# Swapping residues in a minibinder for a YbjN domain-containing protein

The target is a YbjN domain-containing protein from Campylobacterales.

Target sequence: MKKHTLKSLTQEHPIIKIESPMTQEILHHIAKSSADTEILEEDIGYLFFKYRGTKMVLLSDEEHNRMRIISPITAYSPLAPKIKDSLMNSNFHLALDARYAVSENVLYAAFIHPLSTLTTEDFKSALKQVYNLADSFGMTYSSGQLEFTTKK

Starting binder sequence: SDADDIGLTPKQKAIKRKYQKKIDAAFEAHLKKVKVPHADFQAVYAEFKANPGDDKKRAELQKQIDEIKDKIMRLYGEHAKTVRILREQMDAE

The two are predicted to dock like this:
């Protein structure tokens, strides 16, 4: 039997399928709640952690409404031209919403998004995507070549 | 930006410009700091490639690669903290 109070009625209204705006605190909570995550360091807008054994940094900035997940991989400039081409190909075919990227001659796996519009589901997916890019390169780097380049 | 200046007094605009210069300088310093572990990566990567089949040497080089990655990740954290502190100082003025 449904309650006849106004408070009960408002609690039973259909929820519009829009998450509340994402915040730095909520984002950190989601990351820390995952069984796949080991926290190494934390400060406001900064979380350094392992995700499935891969080290990552989560950066966020509420004032500029931005977040990033980054994982530095290796030095970019000494990579063979074939490897550099393969990274670009991977961004189109394999990276999904993440990407290989370069900053100051360091190769990263990265995911970048507005903070407030990022959903919980998309954030969890982004962790997996950054992990997959970093893990795939590490495996190929140990063998001397990106695997998907040699098989295409 | 210009939109952020709406309703600010000349003194408040001067404070905002002062701290924007500090934030810009912090970013340039951060970029210079990140270049240091890039040079270390190049040296370790070259040695890693020069020693195929030497499992002990490659394991040691992998530890060095992991340490360099930690340094990079912490530099991003330190930059984020520097910018946050500068913004808090600006708001207190």
């Amino acid at each position: 039997m449904k309650k006849h109070t106004l408070k009960s009625l408002t609690q039973e209204h259909p929820i519009i399928k829009i998450e509340s705006p994402m915040t730095q605190e909520i984002l950190h909570h989601i990351a820390k709640s995952s069984a796949d995550t080991e926290i190494l360091e934390e400060d406001i807008g900064y979380l350094f952690f392992k995700y499935r054994g891969t080290k990552m940094v989560l950066l966020s900035d509420e004032e500029h409404n931005r977040m990033r997940i980054i994982s530095p991989i290796t030095a970019y400039s000494p990579l063979a031209p074939k490897i550099k081409d393969s990274l670009m190909n991977s961004n189109f075919h394999l990276a999904l919403d993440a990407r290989y990227a370069v900053s100051e001659n360091v190769l990263y796996a990265a995911f970048i998004h507005p903070l407030s519009t990022l959903t919980t589901e998309d954030f969890k997916s982004a962790l997996k995507q950054v992990y997959n890019l970093a893990d795939s390169f590490g495996m190929t780097y140990s063998s001397g070549q990106l695997e998907f380049t040699t098989k295409k | 930006s210009d939109a952020d200046d709406i309703g600010l007094t000349p003194k408040q605009k001067a404070i905002k410009r002062k701290y924007q210069k500090k934030i810009d300088a912090a970013f340039e310093a951060h970029l210079k700091k990140v270049k240091v572990p890039h040079a270390d990566f190049q040296a370790v990567y070259a040695e890693f490639k020069a020693n195929p089949g030497d499992d002990k040497k490659r394991a040691e080089l992998q530890k060095q690669i992991d340490e360099i990655k930690d340094k990079i990740m912490r530099l991003y954290g330190e930059h984020a903290k520097t910018v946050r502190i500068l913004r808090e100082q600006m708001d207190a003025e």

Every structure and binding outcome here comes from a computed prediction of the interface, not from a measurement.

## M73Y/R87E

On the binder's second helix, M73 nestles among target F48, K55, M56, V57 and P72, while R87 forms salt bridges with target D61 and E63 and a hydrogen bond with H64. Is there any binding benefit from M73Y/R87E?

None; the pair is a predicted liability, and the starting design remains the current lead. The variant cannot be placed reliably on the target. A rigid ring at 73 or an acid facing other acids could each be responsible.

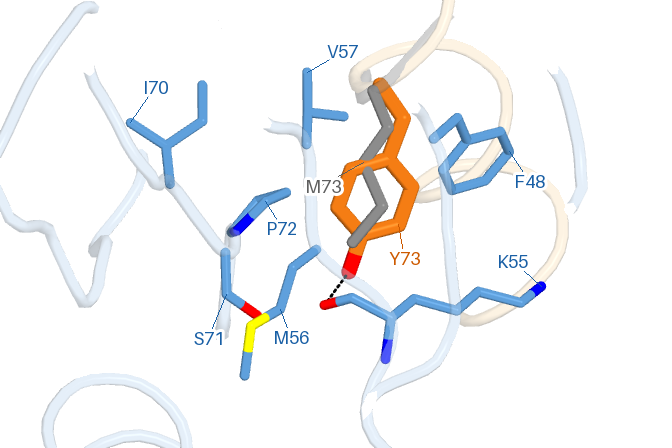
Binder M73Y near target F48, V57 and P72, with the old side chain gray, the new one orange and target residues blue. These views use one predicted model apiece and draw its polar contacts as dashes; some don't hold up in repeat predictions, and the text doesn't count them.

## Y76L

Binder Y76, also on the second helix, rests against target L59, I70 and Y108 and hydrogen-bonds to Y108. Any binding penalty from Y76L?

None is predicted, and no bonus either, so the lead stays. Leucine only grazes target V57, L59 and I70, while binder F41 and R87 gain packing against target V106 and H64, respectively. Those gains may offset the missing ring.

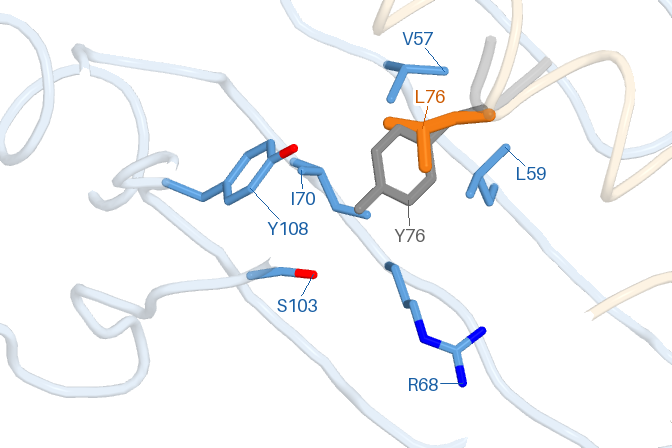
Binder Y76L beside target V57, L59, I70 and Y108.

## M73F

This design changes only binder M73, the methionine lying between target F48, V57, P72 and their neighbors. Does the M73F variant lose affinity for the target?

Yes, predicted affinity is lost, and methionine stays. No dependable bound arrangement emerges. Since phenylalanine is also hydrophobic, the site probably depends on methionine's slim, flexible shape.

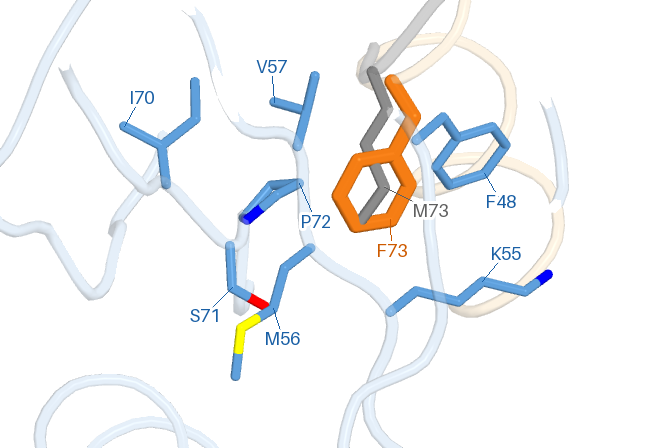
Binder M73F among target F48, K55, M56, V57 and P72.

## M73W

Tryptophan brings a double ring to the same patch around target F48 and P72. What does M73W do to the binder's affinity?

It lowers predicted affinity sharply, and the swap is dropped. The complex is too uncertain for contacts to be read, but a heavier penalty for a larger ring suggests limited room.

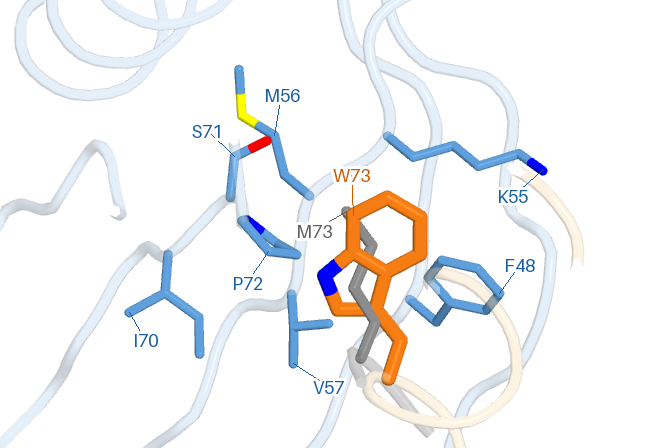
Binder M73W with target F48, M56, V57 and P72.

## F41L

On the binder's first helix, F41 leans against target T74 and A75. Any binding benefit from F41L?

The prediction shows no benefit and no harm, so the lead is unchanged. The binder shifts, and leucine meets target V106 instead. Binder H38 gains a hydrogen bond to target Y108 but loses packing against target N105, and binder Y76 loses packing against Y108. These trades may roughly cancel.

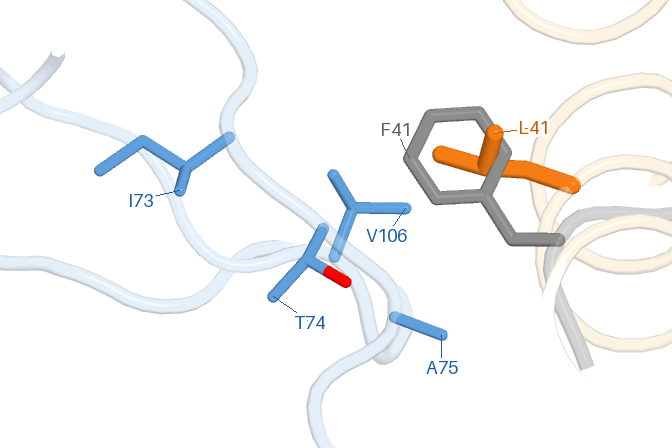
Binder F41L near target T74, A75 and V106.

## Y45E

One turn along the first helix, binder Y45 lies against target P78 and Y141. Is there any binding penalty from Y45E?

None; it is a predicted bonus, and this design becomes the current lead. The binder repositions, with E45 touching target T74 and hydrogen-bonding to both T74 and the backbone of A75. Binder F41 also reaches target V106. The carboxylate likely helps by accepting hydrogen bonds from polar groups that tyrosine does not engage.

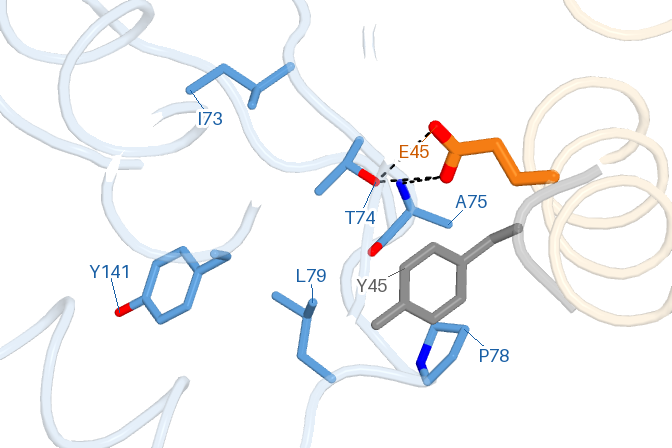
Binder Y45E with target T74, A75, P78 and Y141.

## M73D/Y76S

In the current lead, binder M73 still occupies the patch around target F48 and V57, and binder Y76 contacts target L59 and I70. Does the M73D/Y76S variant lose affinity?

Yes, a great deal of predicted affinity is lost, and neither swap is kept. The binder has no trustworthy placement. Short polar side chains probably cover this largely nonpolar surface poorly, and burying an aspartate is costly, though the two effects cannot be separated.

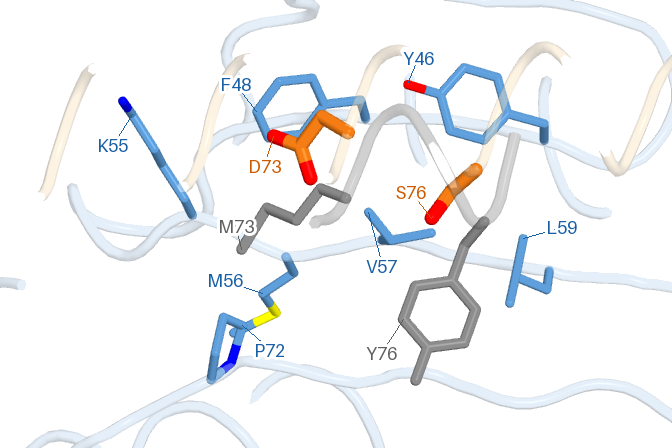
Binder M73D/Y76S laid onto the earlier design's pose, near target F48, V57, L59 and P72.

## R74Y

Binder R74, on the second helix, lies along target F48 and forms a salt bridge with target E41. What does R74Y do to affinity?

It lowers modelled affinity steeply, so arginine stays. With no reliable structure for the complex, contacts cannot explain the drop. One possibility is that a broad, stiff ring fits badly beside target F48.

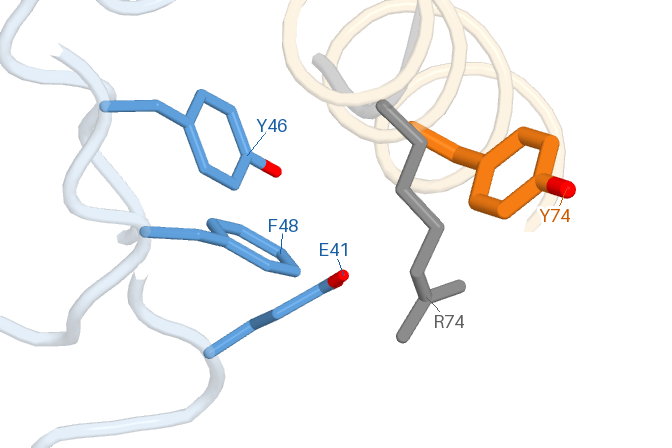
Binder R74Y beside target E41, Y46 and F48.

## K35R/F41L

On the first helix of the current lead, K35 touches target E104, and F41 sits against target I73, T74 and V106. Any binding benefit from K35R/F41L?

Yes, a predicted benefit, and both swaps join Y45E in the lead. Binder R35 adds a salt bridge with E104, while L41 keeps contact with T74 and V106. Binder Q42 and K49 gain hydrogen bonds to target N105 and Y141, respectively. The salt bridge is a plausible cause, given the neutral result for F41L alone, but that comparison lacks E45, so either swap may contribute here.

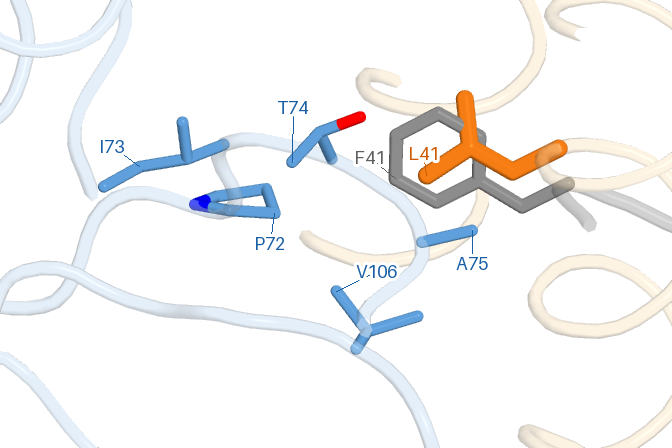
Binder F41L with target I73, T74 and V106.

## E45L

Binder E45 hydrogen-bonds to target T74 and the backbone of A75. Leucine is similar in size but nonpolar. Any binding penalty from E45L?

Yes, a large predicted penalty, and glutamate is retained. Leucine merely brushes T74 and A75. Binder H38 also loses its bond to the target S103 backbone and its packing against target Y108, although binder Y76 regains a hydrogen bond to Y108. The result supports the idea that position 45 works through hydrogen bonding.

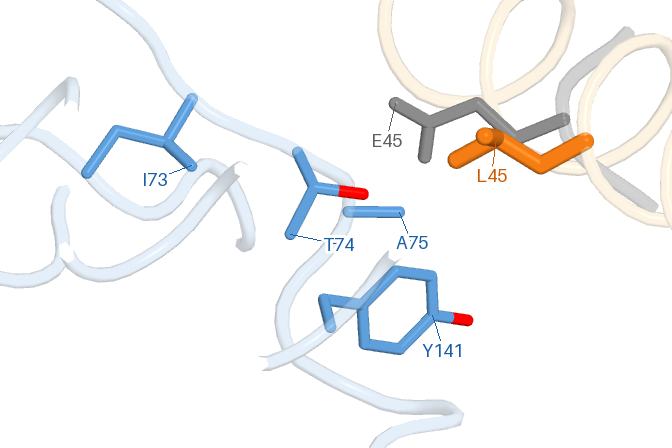
Binder E45L near target T74 and A75.

## K49D/M90R

Binder K49, on the first helix, touches and hydrogen-bonds to target Y141. Binder M90, on the second, has no lasting contact with the target. Does the K49D/M90R variant lose affinity?

No, it gains predicted affinity and becomes the current lead. D49 makes no consistent contact, but R90 forms a salt bridge with target E63, and binder Y76 recovers its hydrogen bond to target Y108. More positive charge beside this acidic loop may explain the gain, though neither swap is tested alone.

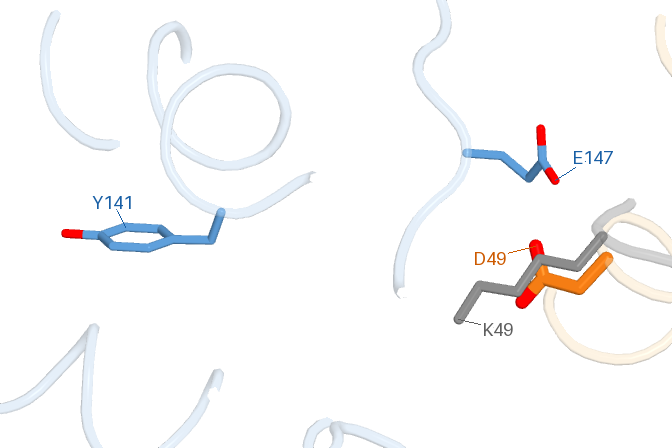
Binder K49D with target Y141 and E147.

## H38A

On the first helix, binder H38 contacts target E104, V106 and Y108, with hydrogen bonds to Y108 and the backbones of S103 and E104. What does H38A do to the binder's affinity?

It raises predicted affinity, and the swap is carried forward. Alanine only skims E104 and V106. Binder I72 gains contact with target Y108, while binder L41 loses target V106. These contacts do not readily explain the gain; perhaps histidine's bonds fail to repay the cost of fitting a polar ring there.

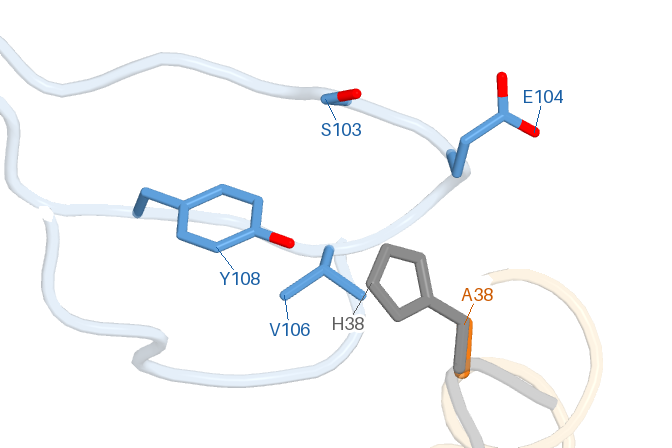
Binder H38A beside target S103, E104, V106 and Y108.

## L41M/R58W

In the current lead, L41 touches target T74, and binder R58, on the second helix, has no regular partner on the target. Any binding benefit from L41M/R58W?

Neither benefit nor harm is predicted, and the lead stands. M41 reaches both T74 and target V106, while W58 stays unengaged. Position 41 appears to accept several hydrophobic shapes.

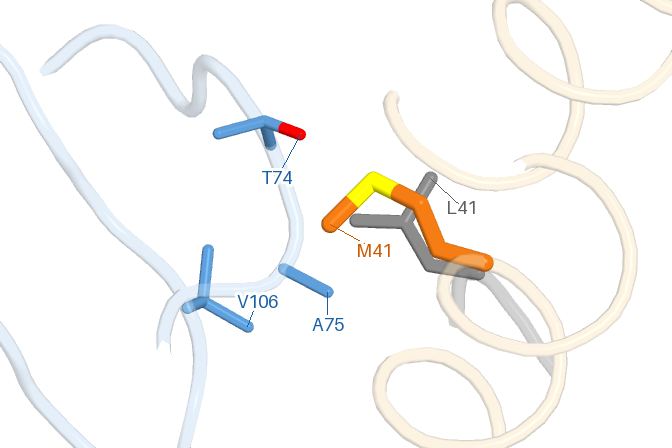
Binder L41M near target T74, A75 and V106.

## A3P/K81R

Binder A3 sits in a loop without stable target contact, and K81, on the second helix, lightly touches target D43. Any binding penalty from A3P/K81R?

None is expected, but no bonus either, so neither swap is kept. P3 remains out of contact, and R81 forms a salt bridge with D43. That bridge may add little because binder R84 already pairs with the same acid.

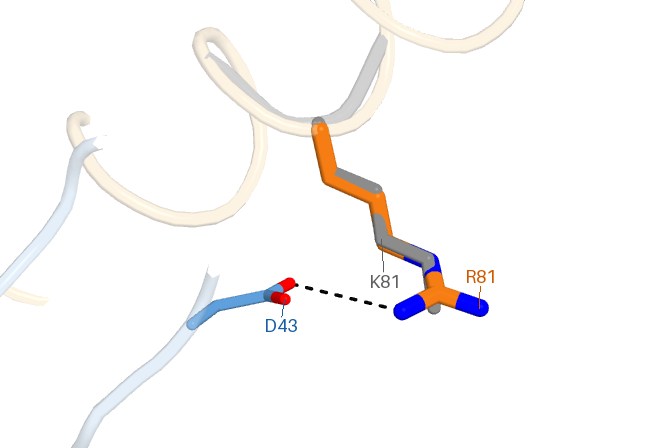
Binder K81R beside target D43.

## L31V

Binder L31, on the first helix, rests against target E104. Does the L31V variant lose affinity?

No, computed affinity is preserved, and the lead keeps leucine. Valine still reaches E104, although binder R35 loses its packing against that residue. This spot seems to tolerate a shorter nonpolar side chain.

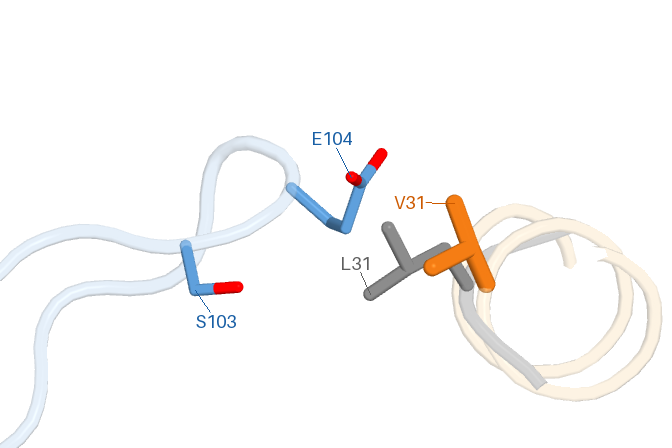
Binder L31V with target S103 and E104.

## R74A

Binder R74 still pairs with target E41 and lies against target F48. What does R74A do to affinity?

Nothing meaningful; predicted affinity holds steady, and the lead is unchanged. Alanine makes only glancing contact with target Y46. The salt bridge therefore looks dispensable, which suggests that the trouble with R74Y comes from the added ring.

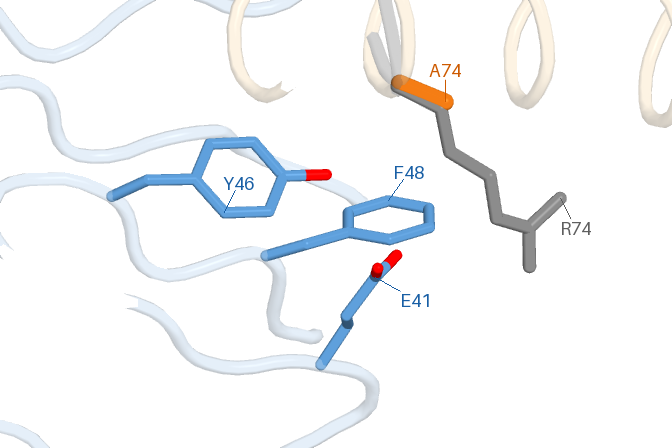
Binder R74A near target E41, Y46 and F48.

## R74I/Y76F

Binder R74 engages target E41 and F48, while binder Y76 covers target L59, I70 and Y108 and hydrogen-bonds to Y108. Any binding benefit from R74I/Y76F?

No benefit and no harm are predicted, so the lead stays. I74 keeps the F48 contact, and F76 keeps the tyrosine's packing partners. Both the salt bridge and the hydrogen bond disappear, implying that neither is essential.

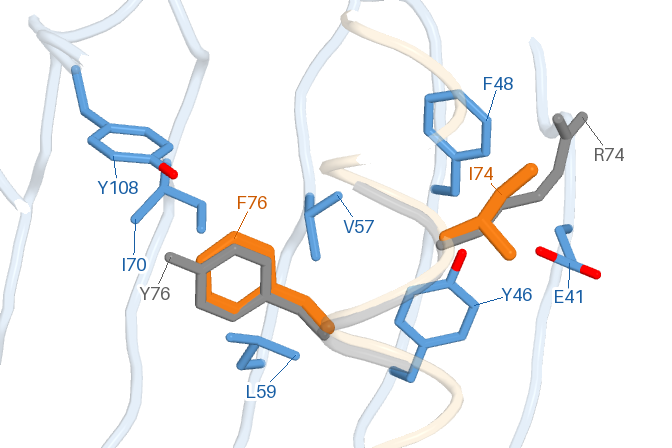
Binder R74I/Y76F with target E41, F48, L59, I70 and Y108.

## The best design and what the target wants

The best design carries K35R/H38A/F41L/Y45E/K49D/M90R. Its predicted binding is far better than that of the starting design, and its interface is modelled with confidence.

Final binder sequence: SDADDIGLTPKQKAIKRKYQKKIDAAFEAHLKKVRVPAADLQAVEAEFDANPGDDKKRAELQKQIDEIKDKIMRLYGEHAKTVRILREQRDAE

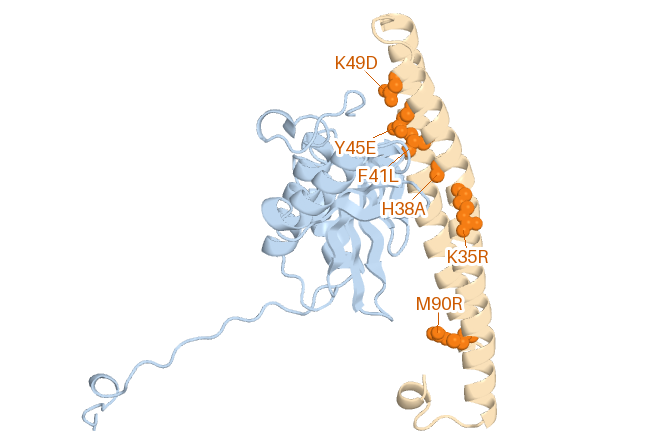
The whole final complex, with the target pale blue, the binder pale orange and side chains that differ from the start as orange spheres.

The predictions depend most clearly on binder positions 73 and 45. At 73 they favor slender, flexible methionine against target F48, V57 and P72. At 45 they favor glutamate, which hydrogen-bonds to target T74 and the A75 backbone.

Around these anchors, the favored designs set arginines against the target's acidic loops: binder R35 at target E104, and binder R87 and R90 around target E63. That evidence comes from paired swaps, and an extra salt bridge does not always help. Alanine is preferred to histidine at binder position 38. There is more freedom elsewhere on the binder: 31 accepts leucine or valine, 41 and 76 accept several sizeable hydrophobic side chains, and 74 accepts arginine, alanine or isoleucine.

The predictions argue against aromatic rings at 73, tyrosine at 74 and leucine at 45. They also disfavor making 73 and 76 short and polar together, and they give reason for caution about an acid at 87, which appears only alongside M73Y.